Recognizing a bacterial metal-sulfur cluster assembly factor with an antibody Fv

A site made of short helices and loops poses a mixed chemical problem. Its aromatic and aliphatic side chains must be shielded from water, while any exposed backbone that becomes buried must find new hydrogen-bond partners. The target here, a bacterial metal-sulfur cluster assembly factor, presents such a surface, with acidic residues nearby. All structures and changes in binding described below are computed predictions, with no laboratory measurement behind them.

The target sequence is: MDERVLDALREVIDPETGLDIVSMGLVYGAEVDGDGVRVRLTMTSAACPMGDEIVEEAEAVLARVFHDRARVDVELVWDPPWTPERMTDEARAFFGWEGE

The starting Fv, numbered sequentially along each chain, is: VH: EVKLLESGGGLVQPGGSQKLSCAASGFTFSIYFMSWVRQAPGKGLEWIGEIISIEGKINYTPSLKDKFIISRDNAKNTLYLQMSKVRSEDTALYYCARSSGYGLSYWGQGTTLTVSS VL: DIVMTQAAFSNPVTLGTSASISCRSSKSVNLDSPLVPFYWYLQKPGQSPQLLIYQATKLASGVPDRFSSSGSGTDFTLRISRVEAEDVGVYYCAQRDKGITTFGGGTKLEIK

The two are predicted to dock like this:
């Protein structure tokens, strides 16, 4: 995944958990593709109502950071389903998952 | 508006069992972390534990792990605290709170459990 | 086990002057983490606790800017400029570590 895109996405906070979406392992894809930035995000559950708000915040951050690109595309995806193992070690420790 | 209302307190005898409830409204209950905190008369706050939405994980203060069972019923928007073999030191005001990485940002008014001698 | 240490009472303060409340953690808080797990709470007389500070330095919603917090890994200070009568209560620090929240013993703010 593109590191500059990931660094920008660290500004996007999951409001239910209080952690950034990169630490939560919610970013499934982050690419610079021609004149566009393309991101695939997931949520911890398909029942989560905050998906649209998080997509909107990601779009706003990426538009600001990558203002020189023609397109910013952020998409919610659900496959594969998210699991706690996708979180960073620091994030898992914060929630209390031992040995992960 | 986020609202949390505890109930189920009252007078219980030593060795008894009790189940406290916390009714939640004004938010999507099933996706938030929920905590229990108690406060004995004239004492400070004691965190009991929390249940999070992710895989139903429950964290407890280690010394309290065998006394309390935290559970939730998402269909009823209700958090529960089951306690067993109560003793006089369990006399306290019991709060529920909505929790996250931001801390315990919304608290109920508490329900009082009194363990008679 | 984490221990959060606070004095039971602040030095008494005159209304309109500044107050400081200290907290020491037995385990250093990582201030560079994506989510700094240190908090301050206030419990006014007869009321439920309320969150004052999260992420060690950030004001919770509705908290006036005369409150501030600073710290170094193990030592944290809550400062209240221009103390008002409604600031009376017990102030608790807290740390989250490995999913467990630990409160300090609380410091009662006293007015002269």
């Amino acid at each position: 995944m593109d590191e500059r895109v990931l660094d920008a996405l660290r500004e996007v906070i999951d409001p239910e958990t209080g952690l950034d979406i990169v630490s939560m392992g919610l970013v499934y894809g982050a690419e610079v593709d021609g004149d566009g930035v393309r991101v695939r995000l997931t949520m911890t559950s398909a029942a989560c109502p905050m998906g649209d708000e998080i997509v909107e915040e990601a779009e706003a951050v990426l538009a600001r950071v990558f203002h020189d690109r023609a397109r910013v595309d952020v998409e919610l995806v659900w496959d594969p389903p998210w699991t706690p193992e996708r979180m960073t070690d620091e994030a898992r420790a914060f929630f209390g998952w031992e040995g992960e | 508006e986020v609202k949390l209302l505890e109930s189920g307190g009252g007078l219980v005898q030593p060795g008894g069992s009790q189940k406290l409830s916390c009714a939640a409204s004004g938010f999507t209950f099933s996706i938030y972390f929920m905590s229990w905190v108690r406060q004995a008369p004239g004492k400070g706050l004691e965190w009991i534990g929390e249940i999070i939405s992710i895989e139903g994980k429950i964290n407890y203060t280690p010394s309290l792990k065998d006394k309390f069972i935290i559970s939730r019923d998402n269909a009823k928007n209700t958090l529960y605290l089951q306690m067993s073999k109560v003793r006089s030191e369990d006399t306290a005001l019991y709060y529920c709170a909505r929790s996250s990485g931001y801390g315990l940002s919304y608290w109920g008014q508490g329900t009082t459990l009194t363990v008679s001698s | 086990d984490i221990v959060m240490t606070q004095a039971a009472f602040s030095n008494p303060v005159t209304l309109g002057t500044s107050a400081s409340i200290s907290c020491r953690s037995s385990k250093s808080v990582n201030l560079d983490s994506p989510l700094v797990p240190f908090y301050w709470y206030l419990q006014k007389p007869g009321q439920s606790p309320q969150l004052l500070i999260y992420q060690a330095t950030k004001l919770a919603s509705g908290v006036p800017d005369r409150f501030s917090s600073s710290g170094s890994g193990t030592d944290f200070t809550l400062r209240i400029s221009r103390v008002e009568a409604e600031d009376v209560g017990v102030y608790y620090c807290a740390q989250r570590d490995k999913g467990i929240t630990t409160f300090g013993g609380g410091t009662k703010l006293e007015i002269k």

In the starting model, the antibody gathers around target Phe94 and Phe95, which end a helix, and the following loop residues Gly96 and Trp97. Heavy-chain CDR-H3 meets a separate target loop at Thr17 and Gly18. Each step edits the best design so far and is compared with it.

The first step, heavy-chain T28M, leaves the ranking about where it was. Thr28 in CDR-H1 has no persistent contact with the target, whereas the longer methionine reaches target Pro49. The contact is chemically reasonable but seems too peripheral to matter, and threonine stays.

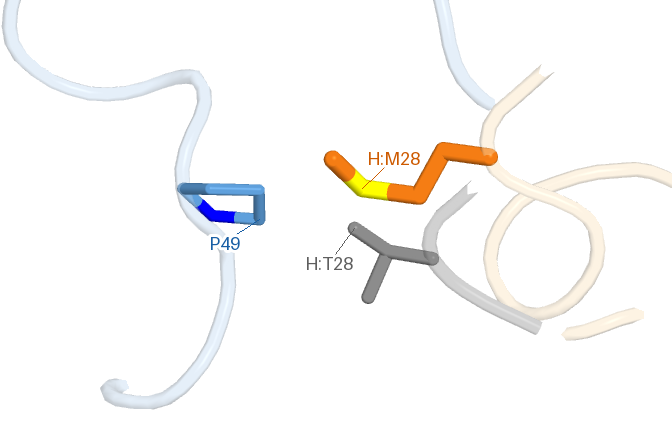
Heavy-chain T28M near target Pro49, with the old side chain in gray, the new one in orange and target residues in blue. Dashes in these pictures mark polar contacts in a single prediction; the discussion ignores those that don't recur across predictions.

With light-chain G99V, the design ranks far lower. Gly99 in CDR-L3 forms a backbone-to-backbone hydrogen bond with target Phe94, and the valine variant has no reliably predicted binding pose. Such a bond brings the main chains close, so a branched side chain may not fit, or may disfavor the shape the loop needs. Glycine is kept.

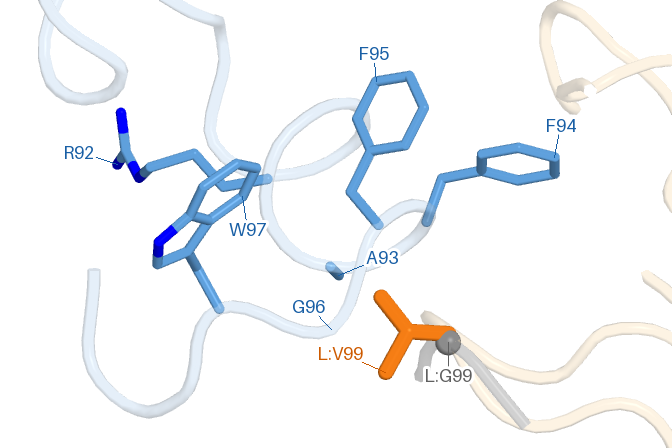
Light-chain G99V laid onto the earlier design's pose, beside target Arg92 through Trp97.

Heavy-chain I52T also ranks far lower. Ile52 in CDR-H2 rests against target Trp97, but with threonine the model cannot place the antibody with confidence. Threonine keeps the branching while being shorter and polar, which suggests that this spot needs nonpolar bulk against the indole ring. The edit is dropped.

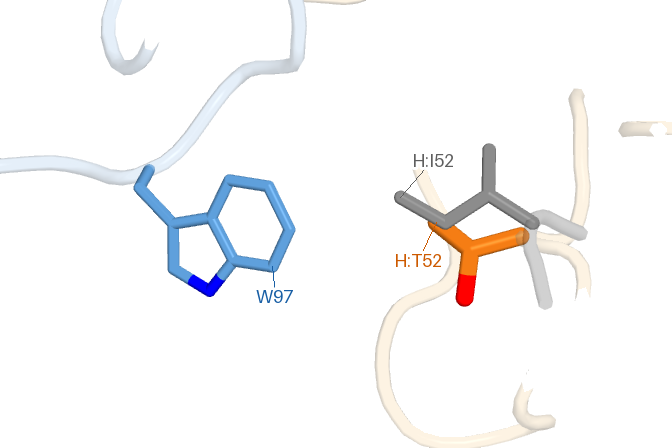
Heavy-chain I52T laid onto the earlier design's pose, with target Trp97.

Heavy-chain T28F makes no appreciable difference to the rank. Like methionine, phenylalanine reaches target Pro49 where threonine does not. Aromatic rings often stack well on proline, yet this pairing brings no predicted benefit and is not retained.

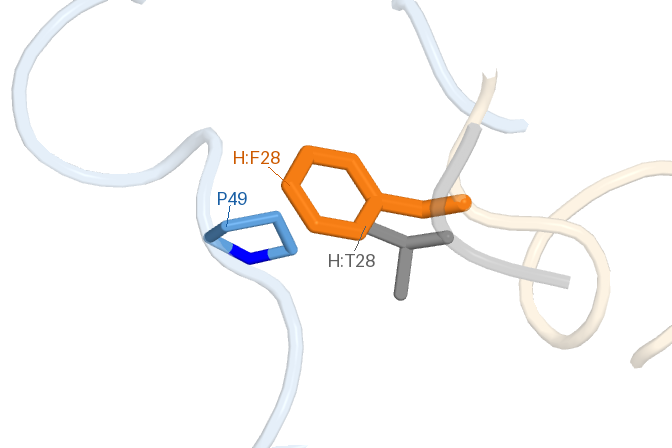
Heavy-chain T28F with target Pro49.

The next step, heavy-chain I54L, ranks about level with the best design so far. Ile54 in CDR-H2 lies against target Trp82 and Trp97, and leucine keeps both while adding Thr44 and Phe95. The isomers apparently cover this hydrophobic patch about equally well, despite their different contacts. Isoleucine remains.

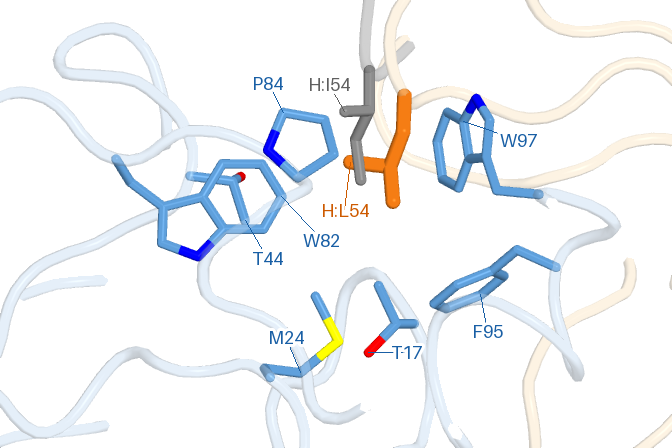
Heavy-chain I54L among target residues including Thr44, Trp82, Phe95 and Trp97.

After light-chain N30K, the rank is essentially unchanged. Asn30 in CDR-L1 only grazes target Glu90. Lysine could in principle form a salt bridge with that carboxylate, but it settles into no lasting contact, perhaps remaining in solvent. The edit is set aside.

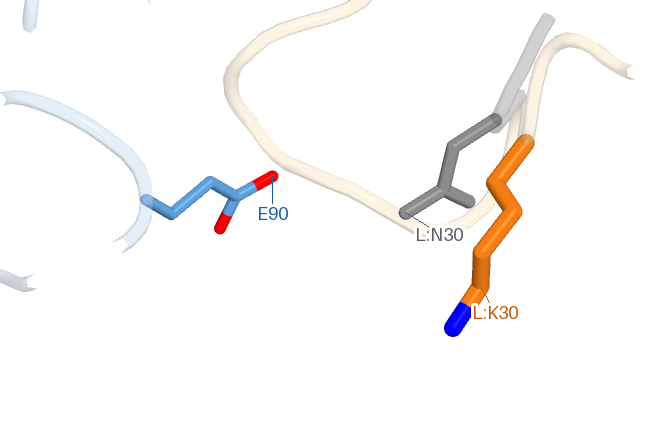
Light-chain N30K near target Glu90.

Light-chain G99I sends the design far down the ranking. In place of the backbone bond between glycine and target Phe94, there is again no dependable pose. Isoleucine shares valine's branch near the backbone and plausibly meets the same difficulty, so glycine stays.

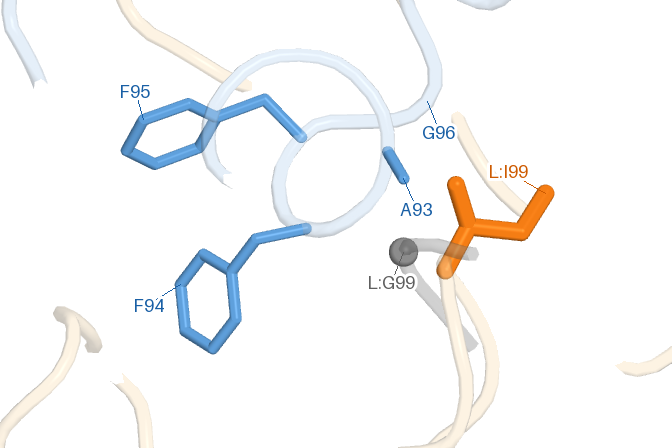
Light-chain G99I beside target Ala93, Phe94, Phe95 and Gly96.

Heavy-chain F33M ranks higher and becomes the best design so far. Both the old phenylalanine and the new methionine in CDR-H1 lie against target Phe95, so a change of partner does not explain the gain. One possibility is that a flexible thioether chain fits around the target's ring more easily than a second rigid ring does.

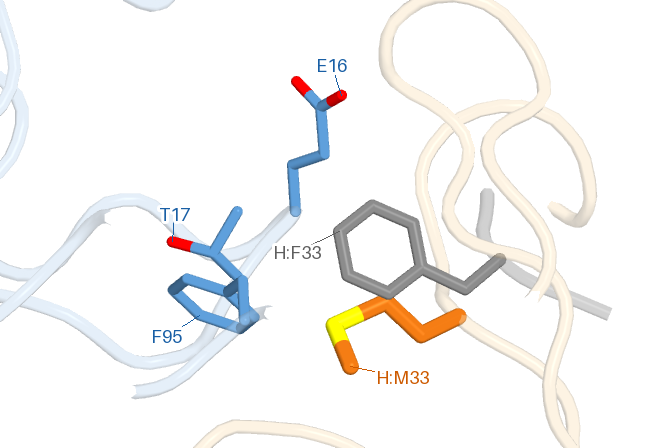
Heavy-chain F33M with target Glu16, Thr17 and Phe95.

On this new background, heavy-chain G101A ranks about the same. The backbone hydrogen bond from this CDR-H3 position to target Thr17 survives, and the added methyl group touches Gly18, Leu19 and Phe94. There is evidently room for a small side chain, but filling it offers no predicted advantage, and glycine is retained.

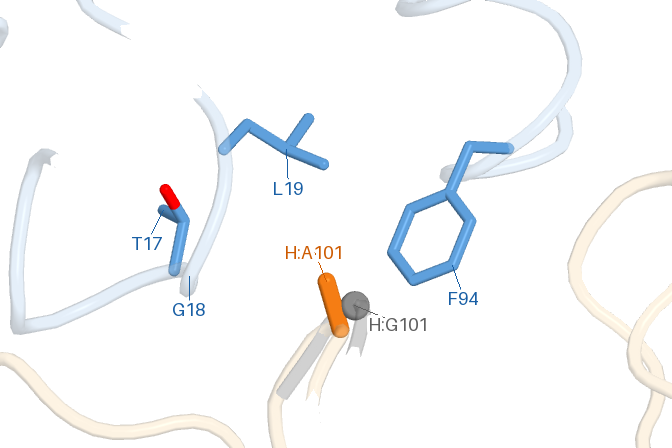
Heavy-chain G101A with target Thr17, Gly18, Leu19 and Phe94.

Light-chain P34R likewise leaves the rank unmoved. Pro34 in CDR-L1 brushes target Ser23 and Glu90. The arginine variant gains a hydrogen bond from its backbone to Glu90, but also lies against target Arg10, bringing positive charges together. These effects may cancel, and proline stays.

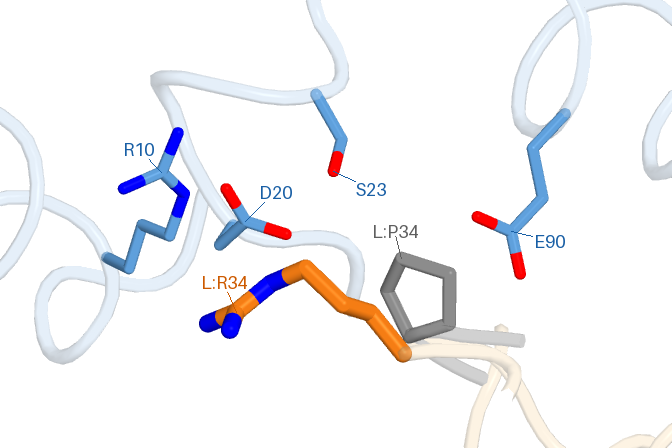
Light-chain P34R with target Arg10, Asp20, Ser23 and Glu90.

The design ranks lower with heavy-chain K57F. Lys57 in CDR-H2 hydrogen-bonds to the backbone of target Gly96 and lies along Gly96 and Trp97. Phenylalanine keeps only the Trp97 contact, while heavy-chain Ile52 regains its contact with that ring. Nonpolar packing seems not to compensate for the lost hold on Gly96, and the edit is discarded.

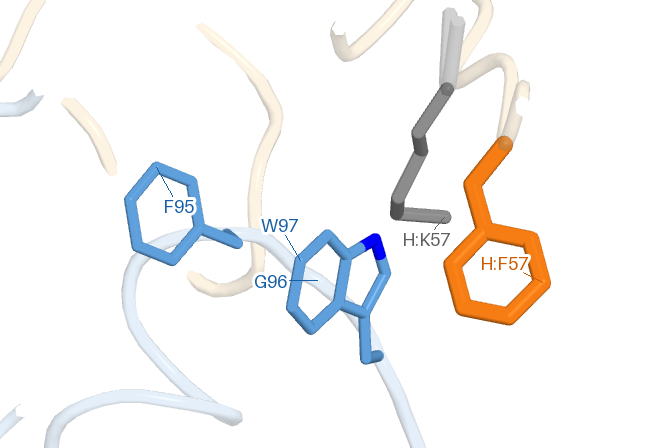
Heavy-chain K57F with target Phe95, Gly96 and Trp97.

Heavy-chain K57S ranks lower too. Serine makes a hydrogen bond to target Trp97, but gives up lysine's packing and its bond to Gly96. Since both replacements lose Gly96, lysine's combination of reach and a donor at the tip probably matters on this background. Lysine is kept.

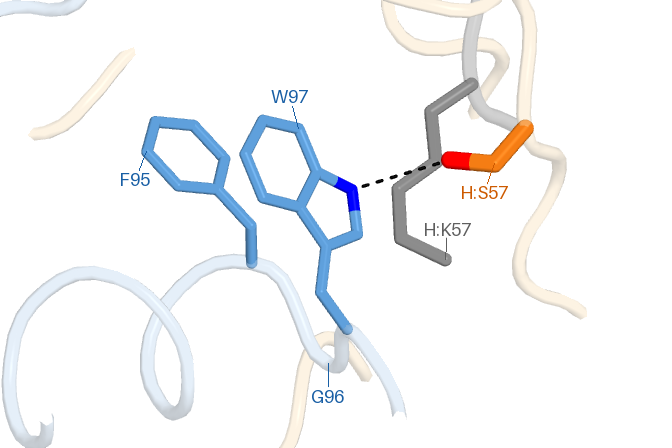
Heavy-chain K57S with target Phe95, Gly96 and Trp97.

Heavy-chain E55G lowers the rank. Glu55 in CDR-H2 leans on target Pro84, whereas glycine loses that contact and makes only a glancing one with Trp97. Removing the side chain likely uncovers nonpolar surface and may also loosen the loop, so the edit is not adopted.

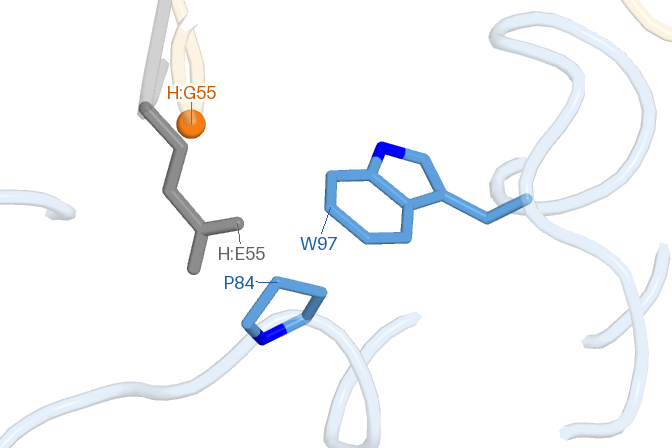
Heavy-chain E55G with target Pro84 and Trp97.

With heavy-chain I54M, the ranking holds steady. Methionine preserves isoleucine's contacts with target Trp82 and Trp97 and extends to Met24, Thr44 and Phe95. As with leucine, touching more residues does not improve predicted binding, and isoleucine stays.

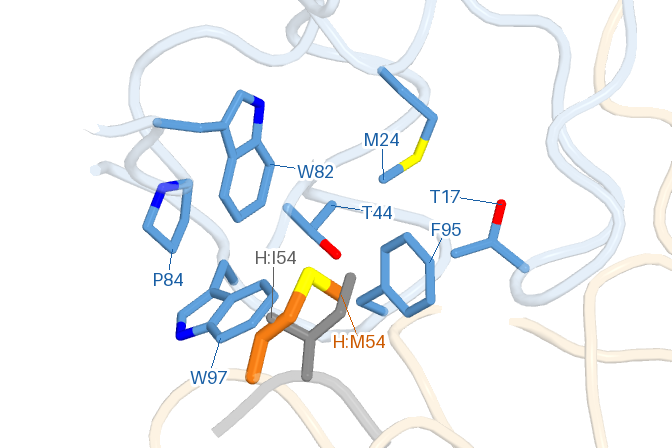
Heavy-chain I54M among target residues including Met24, Thr44, Trp82, Phe95 and Trp97.

Light-chain G99F ranks far lower. The model finds no convincing pose to replace the one in which glycine bonds to the backbone of target Phe94. Phenylalanine lacks the early branch of valine and isoleucine, so branching alone cannot explain the pattern. Lack of space, or a need for glycine's backbone freedom, fits all three, and glycine remains.

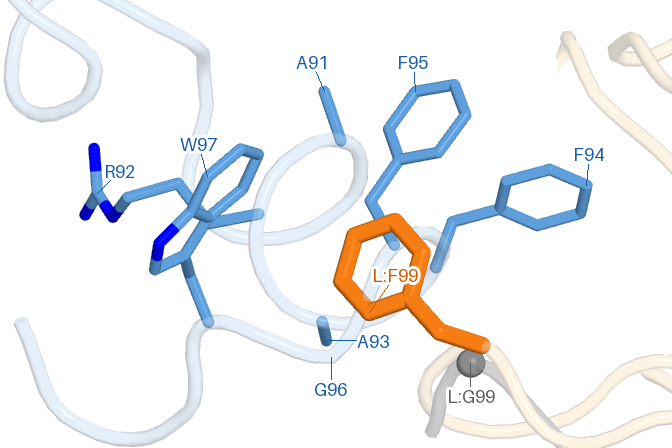
Light-chain G99F laid onto the earlier design's pose, beside target Ala91 through Trp97.

Light-chain L35I ranks higher and is carried forward alongside heavy-chain Met33. In the best design so far, Leu35 of CDR-L1 contacts only target Leu19. Isoleucine keeps Leu19 and also meets Ser23, Glu90, Ala91 and Phe94, while light-chain Lys98 gains a backbone-to-backbone hydrogen bond with target Ala93. The side chains are the same size, so shape is the likely cause: isoleucine appears to seat the light chain more closely against the helix.

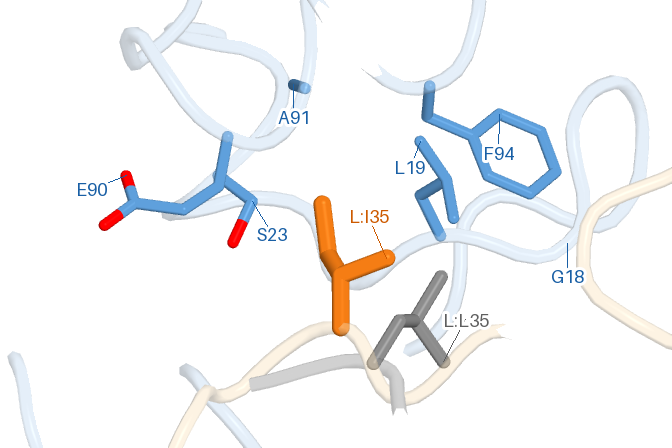
Light-chain L35I with target Gly18, Leu19, Ser23, Glu90, Ala91 and Phe94.

Heavy-chain E55L raises the rank and is also kept. Leucine retains glutamate's contact with target Pro84 and adds Phe95 and Trp97. The neighbors adjust, with heavy-chain Ile54 losing Trp82 and Trp97 and heavy-chain Lys57 no longer packing against Gly96. Taken with the glycine result, this suggests that the position benefits from nonpolar bulk, which suits the surrounding rings better than a carboxylate does.

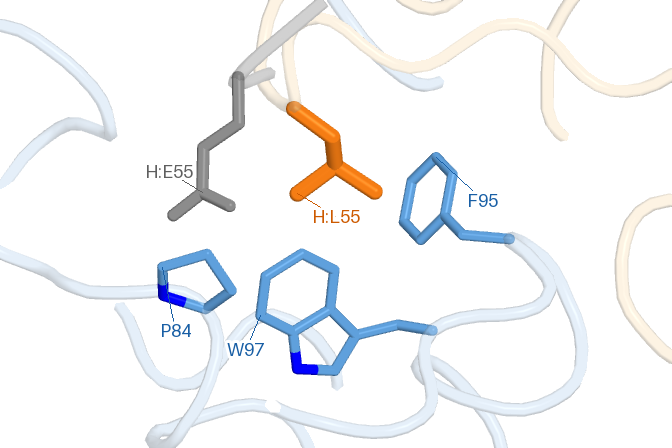
Heavy-chain E55L with target Pro84, Phe95 and Trp97.

Heavy-chain T28D produces no real shift in rank. Neither threonine nor aspartate makes a sustained contact with the target. The position seems as indifferent to negative charge as to added hydrophobic surface, and threonine stays.

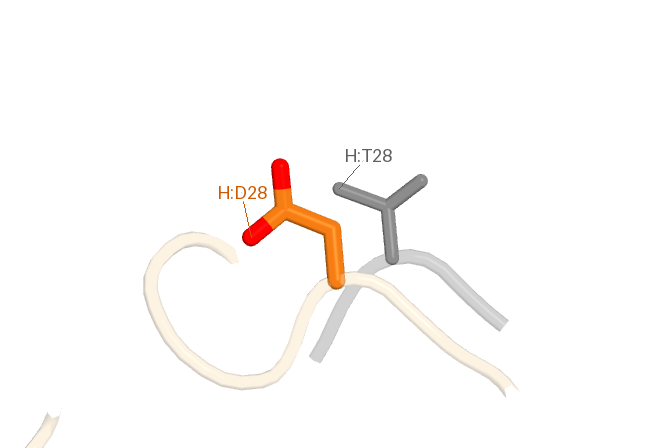
Heavy-chain T28D, with no target residue close enough to be drawn.

The best design overall combines heavy-chain F33M/E55L with light-chain L35I. It ranks far higher than the start, and its interface is predicted with confidence.

Its sequence is: VH: EVKLLESGGGLVQPGGSQKLSCAASGFTFSIYMMSWVRQAPGKGLEWIGEIISILGKINYTPSLKDKFIISRDNAKNTLYLQMSKVRSEDTALYYCARSSGYGLSYWGQGTTLTVSS VL: DIVMTQAAFSNPVTLGTSASISCRSSKSVNLDSPIVPFYWYLQKPGQSPQLLIYQATKLASGVPDRFSSSGSGTDFTLRISRVEAEDVGVYYCAQRDKGITTFGGGTKLEIK

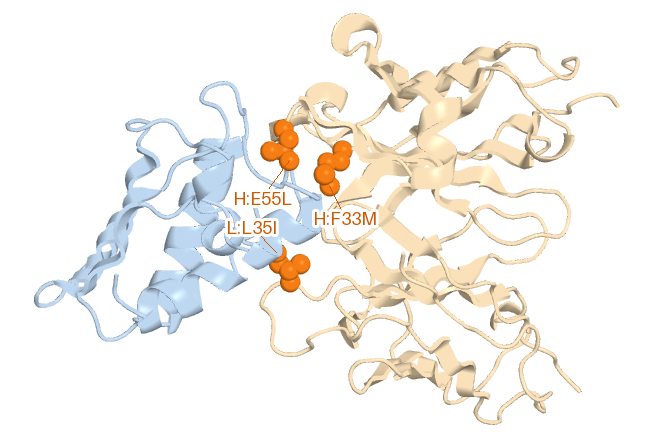
The whole final complex, with the target in pale blue, the binder in pale orange and the side chains that differ from the start as orange spheres.

For this target, the predictions favor a closely fitted nonpolar surface around Phe94 and Phe95, held in register by backbone hydrogen bonds. Heavy-chain Met33, Ile52, Ile54 and Leu55 surround target Phe95, with Leu55 also covering Pro84 and Trp97. The preferred side chains are flexible methionine at heavy-chain position 33, a hydrophobic residue such as isoleucine at 52 and leucine at 55, while 54 accepts isoleucine, leucine or methionine. Light-chain Ile35, Pro37 and Arg96 enclose target Phe94, with isoleucine preferred over leucine at 35.

The modelled hydrogen bonds run from heavy-chain Asn59 to the backbone of target Phe95, from light-chain Arg96 to that of Phe94, and from the backbones of light-chain Lys98 and Gly99 to the main chain at Ala93 and Phe94. Heavy-chain Gly101, where alanine is tolerated, bonds to target Thr17, and heavy-chain Tyr102 covers target Ile13 and Gly18. Lysine is favored at heavy-chain 57, though it was tested before the Leu55 edit and is not among the final model's contacts.

The predictions argue most strongly against bulky replacements for light-chain Gly99 and against the smaller, polar threonine at heavy-chain 52, and they also disfavor removing the side chain at heavy-chain 55. Added bulk or charge at the rim, at heavy-chain 28 or light-chain 30 and 34, brings no predicted gain. The favored edits instead refine the fit of side chains near the target's aromatic residues.